The target is an RNA recognition motif, with the sequence: MQENNKLYVGNLPYTIDDDALANLFAGIEGVEVAEAKVIIDKFSGRSKGFGFVTVANDEMAQVAITAMNGKEVEGREIVVNIAKPMTNRDDRRPSGGGRQNYGRTYR

The starting binder is a 117-residue nanobody (VHH): QVQLVESGGGLVQAGGSLRLSCAASGIIVSDAVMAWYRQDPGKQRALVARIYRSGRTKYDDSVKGRFTISRDNAKNTVHLQMNSLKPEDTAVYYCNAIDLARLREYWGQGTQVTVSS

Predicted complex (target, then binder):
Amino acid sequence: MQENNKLYVGNLPYTIDDDALANLFAGIEGVEVAEAKVIIDKFSGRSKGFGFVTVANDEMAQVAITAMNGKEVEGREIVVNIAKPMTNRDDRRPSGGGRQNYGRTYR
Amino acid sequence: QVQLVESGGGLVQAGGSLRLSCAASGIIVSDAVMAWYRQDPGKQRALVARIYRSGRTKYDDSVKGRFTISRDNAKNTVHLQMNSLKPEDTAVYYCNAIDLARLREYWGQGTQVTVSS
Repeated sequence: MQENNKLYVGNLPYTIDDDALANLFAGIEGVEVAEAKVIIDKFSGRSKGFGFVTVANDEMAQVAITAMNGKEVEGREIVVNIAKPMTNRDDRRPSGGGRQNYGRTYR
Repeated sequence: QVQLVESGGGLVQAGGSLRLSCAASGIIVSDAVMAWYRQDPGKQRALVARIYRSGRTKYDDSVKGRFTISRDNAKNTVHLQMNSLKPEDTAVYYCNAIDLARLREYWGQGTQVTVSS
């Protein structure tokens, strides 16, 4: 509900930097980009393949989702949706037992 | 190499008209988002008009009904027709391109428009 003008953008080609991400969304009629940030692994300096785009308002965010979600960018279908607020950093994983690392693939 | 070259600026009396042109090389204007920006002394550049790949346009409220952005794909050129000019339209006007194939932004060197009372 809050921050409905910030978009999560996933499955980005690793070649996309902040400026390229901003320019990608600036091509959308009816969208004004305020900020774009690609999340970087601070140890390697490489893109993590996702980022965030802040647009001027909620309506522009919905326009951007409609225009870009599932679109092919440099051979990859990107994912675009409303960024969810972090309740606290690093608490999106279940705290009890860390089950994803112990996965049920067949073990 | 991408290059944008503006022309058509100059001095004009209030109520007059000018036609700015932006000749592009190294990009195809129909594959880019093309725009005109203005810069007032001591201020940051501000959008005046934009034309998207679809041909749809966006204008700053202060120029609606007076200015028209268009492109000539055969000549790889973008124009700004500026009618009913006012002294407050005085500024340096810049051509801007966002090349969606490379995801890069390019600027021209600017052309001065001066509107006298």

In the starting complex, the nanobody's CDR3 lies against a target helix: Ile98 contacts Asn23, Leu100 contacts Gly27, and Leu103 contacts Ala20, Asn23 and Leu24. Val33 of CDR1 also meets target Gly27. CDR2 covers the adjoining target loop, with Tyr52 against Ile28 and Glu29 and salt bridges from Arg56 to Glu29 and from Lys58 to Glu32.

Residues are numbered sequentially along each chain, not by an antibody scheme. Every structure and effect reported here comes from computational prediction, and none is measured. All substitutions are in the binder, and each trial is made on and compared with the incumbent, the best design up to that point.

Trial 1 introduces Y52F/L100Y/R102L. Tyr52 contacts target Ile28 and Glu29, Leu100 contacts Gly27, and Arg102 in CDR3 has no consistent partner. The combination is predicted to be beneficial and becomes the incumbent. Tyr100 hydrogen-bonds to the backbone of target Leu24 and Gly27 and rests against both and Met68. Phe52 adds a contact with Gly27, while Leu102 only grazes Pro13 and Val73.

The binder also shifts. Framework Tyr37 gains a hydrogen bond to target Asn23, and Arg50 gains one to the Ala26 backbone. Lys58 loses its salt bridge, and Leu103 gives up its Ala20 contact and its backbone hydrogen bond to Asn23. Tyr100 is a plausible contributor, but the three substitutions are not separated.

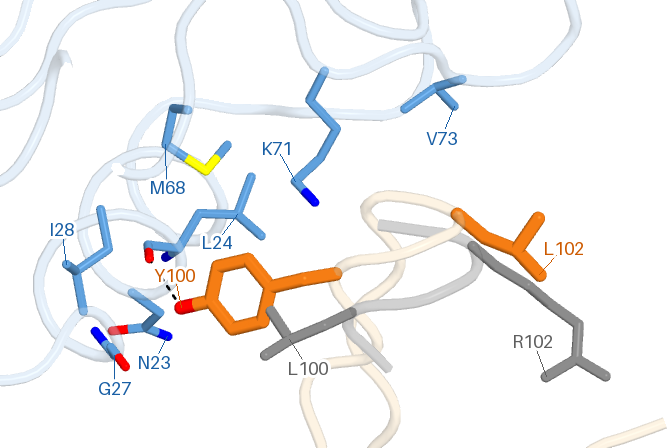
L100Y and R102L near target Leu24, Gly27, Met68 and Val73, with the old binder overlaid on the new pose, old side chains in gray, new ones in orange and target residues in blue. Throughout, dashed lines are the polar contacts of just the one model drawn; only those that persist from model to model count as bonds in the text.

Trial 2 tests V33T in CDR1, where valine now makes only marginal contact with target Gly27. The substitution is predicted to be neutral and is not kept. Threonine sits against Gly27 and hydrogen-bonds to its backbone, and binder Tyr100 gains both a contact and a backbone hydrogen bond with target Ile28. The contacts do not explain why these additions bring no clear gain.

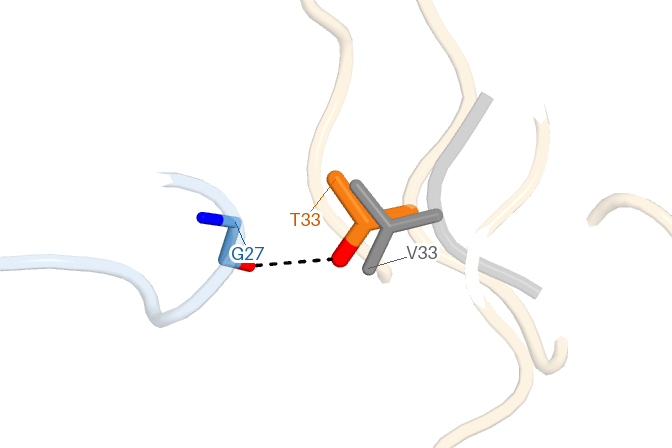
V33T beside target Gly27.

In trial 3, E105H replaces a CDR3 glutamate that lies against target Asn23 and hydrogen-bonds to it. The predicted effect is strongly deleterious, and the model no longer places the binder reliably. The shorter, bulkier histidine may be unable to reproduce the carboxylate's bond to the asparagine amide.

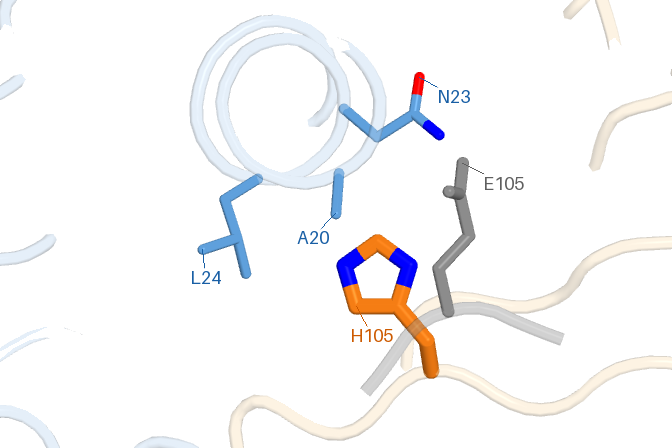
E105H with target Ala20, Asn23 and Leu24.

Trial 4 makes I98L, at a CDR3 position in contact with target Asn23 and Leu24. This is predicted to be beneficial, and the variant becomes the incumbent. Leucine keeps both partners, while binder Tyr100 loses its hydrogen bond to Gly27. Moving the side-chain branch away from the backbone may improve the fit against the helix, although the contacts alone do not account for the gain.

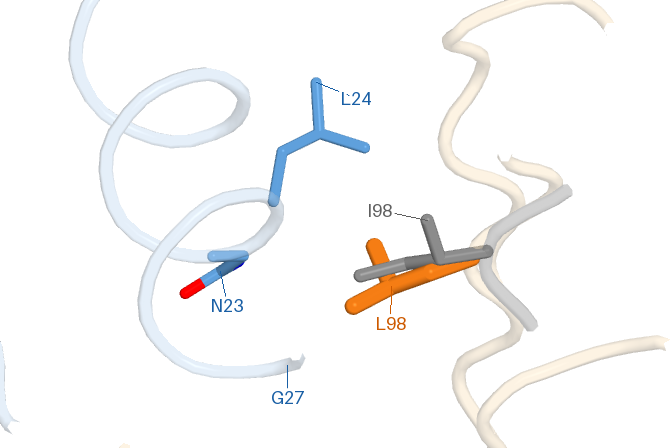
I98L with target Asn23, Leu24 and Gly27.

Trial 5 combines R50H/F52I/Y100K. In CDR2, Arg50 hydrogen-bonds to the target Ala26 backbone and lies against Ala26 and Gly27, and Phe52 contacts Gly27 and Glu29. Tyr100 bonds to the Leu24 backbone and contacts Leu24, Gly27 and Met68. The set is predicted to be strongly deleterious, leaving no dependable pose. All three positions surround Gly27, so the packing there may be disrupted from several sides.

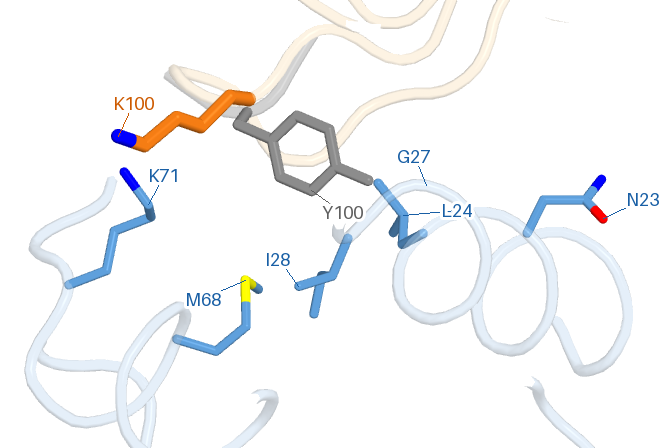
Y100K overlaid on the incumbent's pose, near target Leu24, Gly27 and Met68.

Trial 6 applies R50I/R56Y/L103Q. Besides Arg50 at target Ala26, it alters Arg56, the salt-bridge partner of Glu29, and Leu103, which now occupies a hydrophobic patch of target Pro13, Met68, Val73 and Ile78. A large deleterious effect is predicted, and the binding mode becomes uncertain. Losing either arginine could be responsible, as could placing a polar amide on a nonpolar surface.

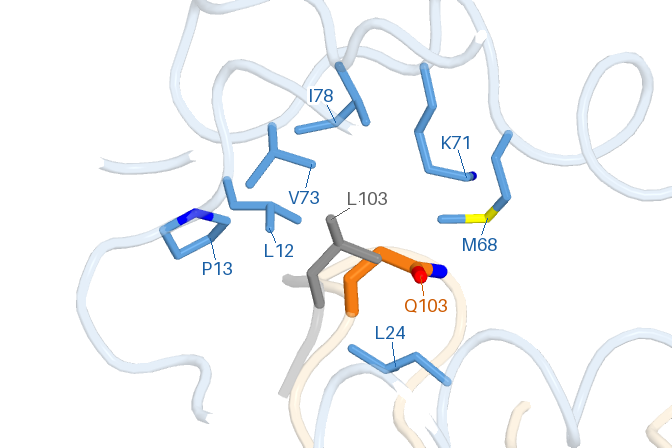
L103Q overlaid on the incumbent's pose, among target Pro13, Met68, Val73 and Ile78.

Trial 7 examines S54T, where the CDR2 serine hydrogen-bonds to target Glu29. The substitution is predicted to be strongly deleterious. Threonine preserves that bond, but the salt bridge between binder Arg104 and target Glu74 disappears. The added methyl group may nudge the binder's orientation, though the local contacts offer no explanation.

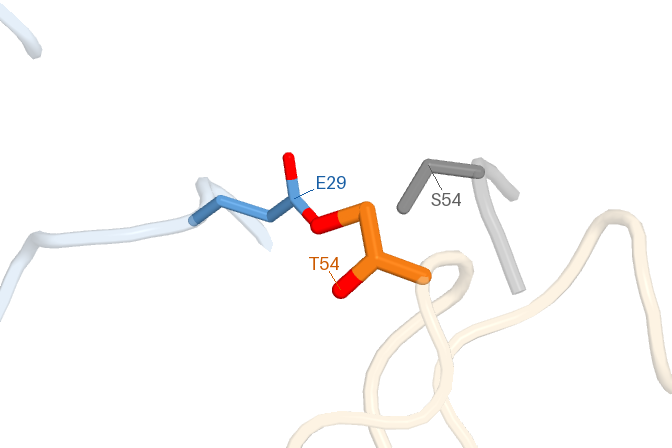
S54T beside target Glu29.

In trial 8, R104Q changes the CDR3 arginine that pairs with target Glu74. The prediction is strongly deleterious, with no well-defined complex. Glutamine is shorter and uncharged, which suggests that the ion pair helps to hold this edge of the interface.

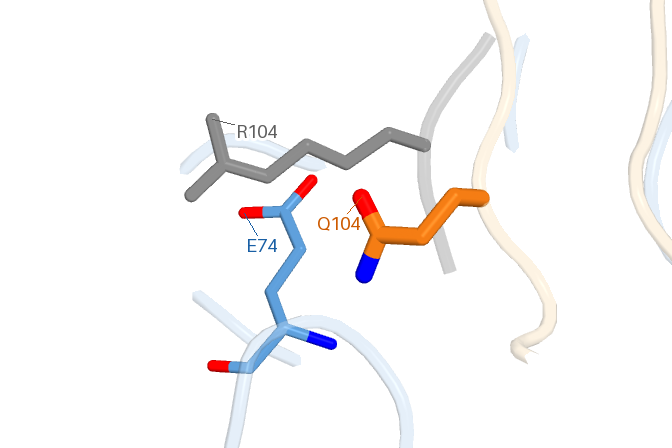
R104Q beside target Glu74.

Trial 9 makes L103V on the patch formed by target Pro13, Met68, Val73 and Ile78. It is predicted to be deleterious by a wide margin. Valine retains only Val73 of these partners and meets Leu24 and Lys71 instead. Binder Leu98 also loses contact with target Asn23, and Glu105 with Ala20. Valine appears too short to span the patch, so hydrophobic character alone is probably insufficient.

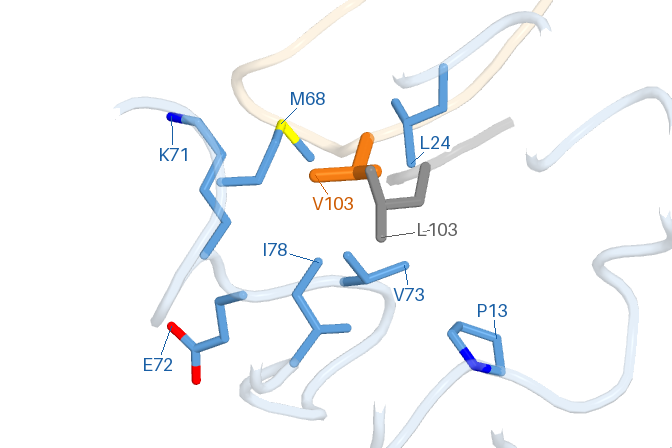
L103V with target Pro13, Leu24, Met68, Lys71, Val73 and Ile78.

Trial 10 introduces R50G/F52L/Y100N, at the three residues that flank target Gly27 and reach Ala26, Glu29, and Leu24 and Met68, respectively. The combination is predicted to be strongly deleterious, and its placement is unreliable. Each replacement is smaller than the original, so lost surface coverage is a likely cause, but no single substitution can be blamed.

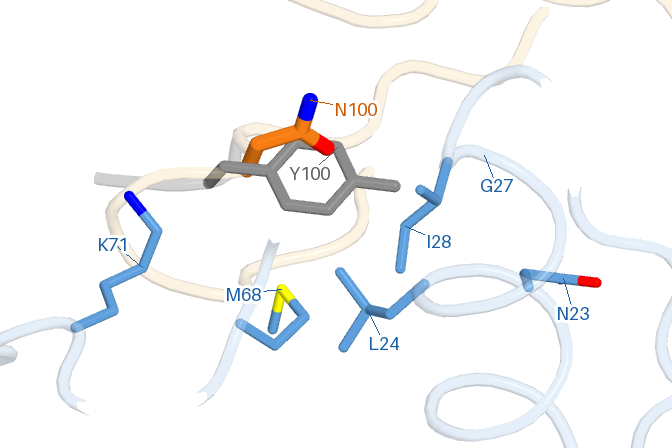
Y100N overlaid on the incumbent's pose, near target Leu24, Gly27 and Met68.

Trial 11 tests Y100F alone. The tyrosine contacts target Leu24, Gly27 and Met68 and hydrogen-bonds to the Leu24 backbone. Here the predicted effect is strongly deleterious, and the model finds no convincing pose. Phenylalanine differs only in lacking the hydroxyl, which implies that the bond to the target backbone matters and that the ring cannot suffice.

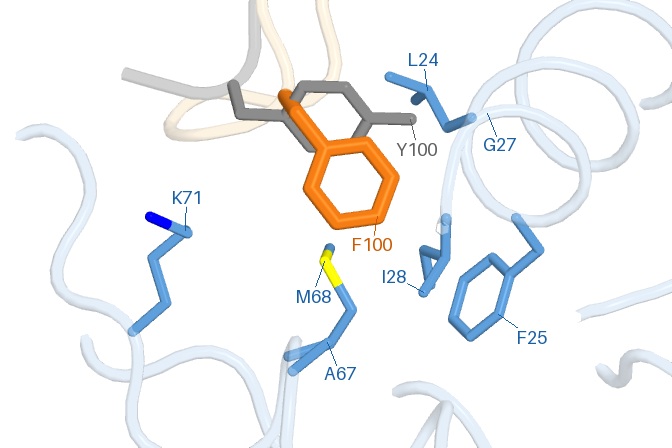
Y100F overlaid on the incumbent's pose, near target Leu24, Phe25, Gly27, Ile28 and Met68.

Trial 12 joins F52Y/R56Y/Y100G. Phe52 and Arg56 both contact target Glu29, the latter through a salt bridge, while Tyr100 lies between Leu24, Gly27 and Met68. The variant is predicted to be strongly deleterious and cannot be positioned with confidence. Given trial 11, removing the whole Tyr100 side chain may be enough, although the lost charge pair could contribute.

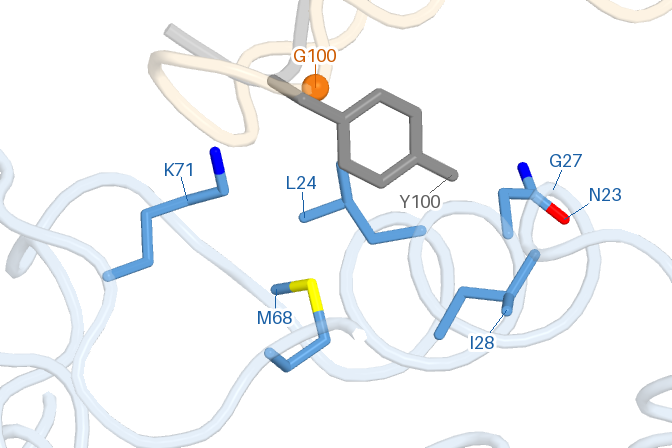
Y100G overlaid on the incumbent's pose, near target Leu24, Gly27 and Met68.

Trial 13 makes F52Y/L103W/R104L, replacing the residues that face target Gly27 and Glu29, the hydrophobic patch, and Glu74, respectively. The set is predicted to be deleterious. Tyr52 keeps the same partners. Trp103 retains those of leucine and extends to target Val9, Leu12, Leu24 and Phe25, while Leu104 loses the salt bridge and only brushes Thr15 and Leu24. The penalty is milder than for R104Q, so the tryptophan may partly offset the lost charge, but it is not tested alone.

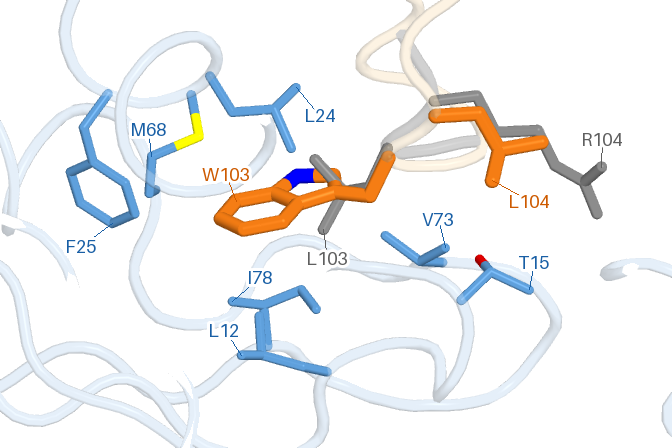
L103W and R104L with target Leu12, Thr15, Leu24, Phe25, Met68, Val73 and Ile78.

In trial 14, K58N replaces a CDR2 lysine that makes only slight contact with target Glu32. A strongly deleterious effect is predicted, with no reliable pose. So marginal a contact does not explain this result. The lysine may provide longer-range attraction to the acidic target loop or support the shape of CDR2.

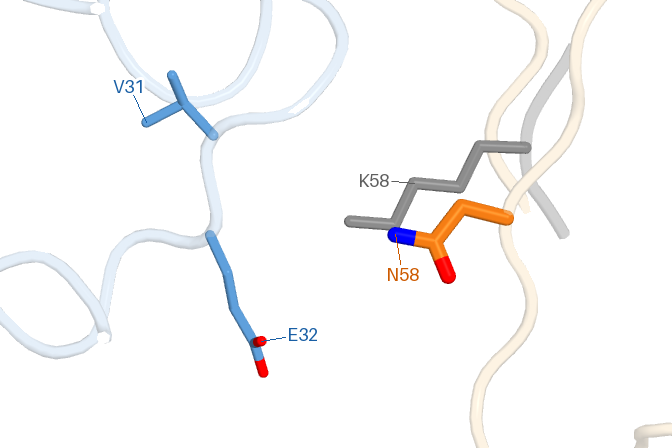
K58N near target Val31 and Glu32.

Trial 15 returns to V33T, now with Leu98 present and valine still only grazing target Gly27. The substitution is predicted to be beneficial and is carried into the incumbent. Thr33 contacts Gly27 and hydrogen-bonds to its backbone. Binder Phe52 and Tyr100 gain contacts with target Ile28, and Tyr100 recovers the bond to Gly27 lost in trial 4. That recovery may explain the difference from trial 2, where the bond was already in place.

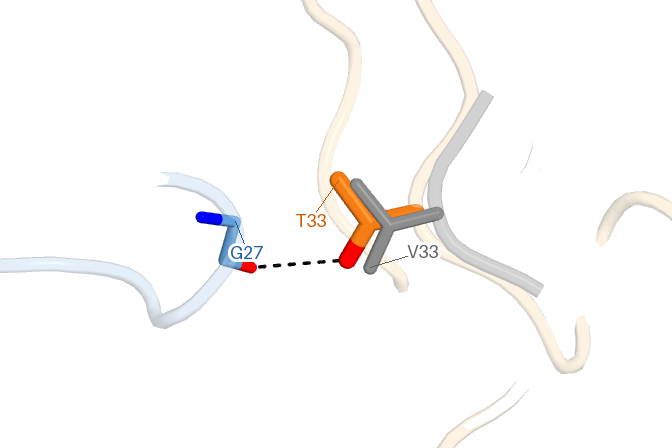
V33T beside target Gly27.

Trial 16 combines F52W/L98V/Y100E. Phe52 covers target Gly27, Ile28 and Glu29, and Leu98 contacts Asn23 and Leu24. Tyr100 touches Met68 and now bonds to the backbone of Leu24, Gly27 and Ile28. The three together are predicted to be strongly deleterious, and the pose is left unresolved. Glutamate is probably a poor match for backbone carbonyls and nonpolar neighbors, though the size changes at 52 and 98 may also count.

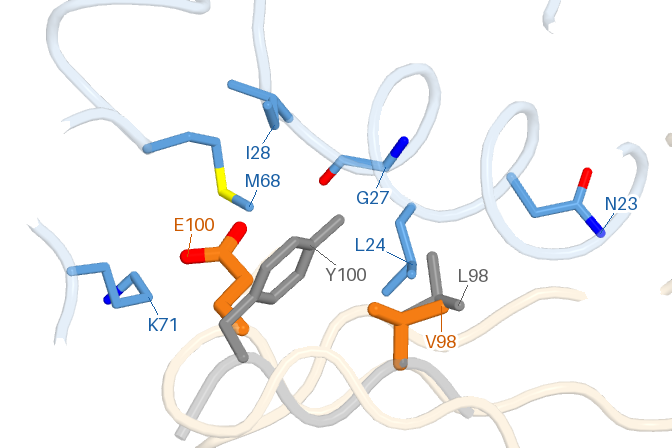
Y100E and L98V overlaid on the incumbent's pose, near target Asn23, Leu24, Gly27, Ile28 and Met68.

Trial 17 tests T33S, where threonine lies against target Gly27 and bonds to its backbone. The change is predicted to be strongly deleterious. Serine keeps both interactions, but binder Arg50 no longer packs against target Ala26, nor Tyr100 against Gly27. The threonine methyl group, which valine also supplies, may brace the surrounding side chains.

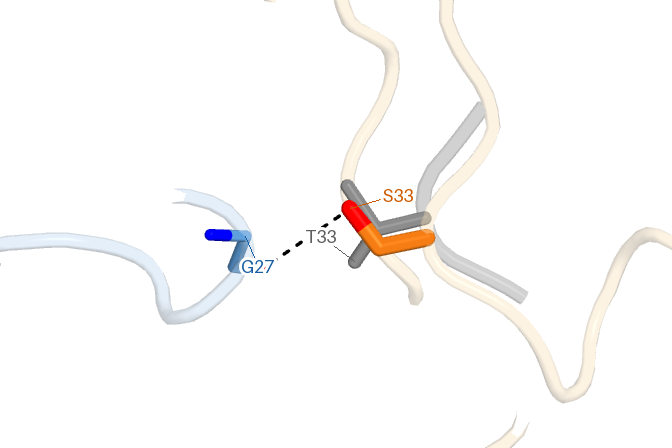
T33S beside target Gly27.

Trial 18 makes R50K, at the arginine that bonds to the target Ala26 backbone and covers Ala26 and Gly27. The predicted outcome is strongly deleterious. Lysine keeps the charge and the hydrogen bond but loses both packing contacts, suggesting that the broad, flat guanidinium group is what suits this surface.

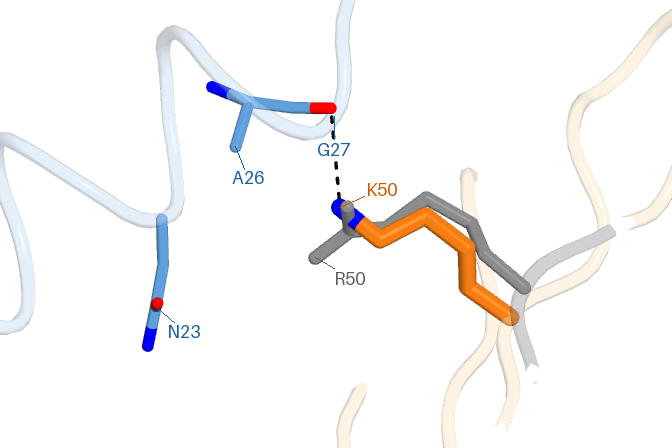
R50K with target Asn23, Ala26 and Gly27.

The best design overall is the incumbent from trial 15, which carries V33T/Y52F/I98L/L100Y/R102L. It is predicted to be far better than the starting nanobody, and its interface is modelled with confidence. Its sequence is: QVQLVESGGGLVQAGGSLRLSCAASGIIVSDATMAWYRQDPGKQRALVARIFRSGRTKYDDSVKGRFTISRDNAKNTVHLQMNSLKPEDTAVYYCNALDYALLREYWGQGTQVTVSS

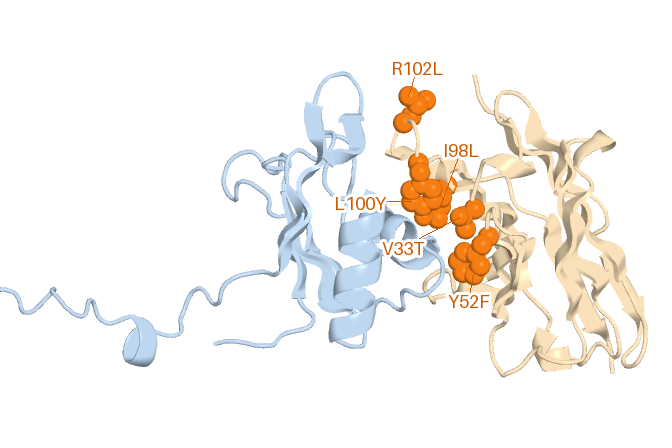
The final complex, with the target in pale blue, the binder in pale orange and side chains that differ from the start as orange spheres.

The predictions favor a binder that combines hydrogen bonds with close packing along the exposed target backbone from Leu24 to Ile28. Binder position 100 calls for tyrosine, with its hydroxyl, and position 50 for arginine rather than lysine. Threonine at 33 offers both a hydroxyl and a methyl group beside target Gly27. Leucine is preferred to isoleucine at 98, against target Asn23 and Leu24, and to valine at 103, on the patch around Pro13, Met68, Val73 and Ile78. Phe52 and Leu102 belong to the best design, but their individual value is not established.

Around this core, the predictions favor keeping binder Arg104 opposite target Glu74, Glu105 at Asn23, Ser54 at Glu29 and Lys58 near Glu32. Arg56 and Tyr37 also bond to target Glu29 and Asn23, respectively, though neither is varied alone. The changes to avoid are removing these charges, shrinking the core side chains, and assuming that a conservative substitution is safe, since adding or removing a single methyl or hydroxyl group can carry a large predicted penalty.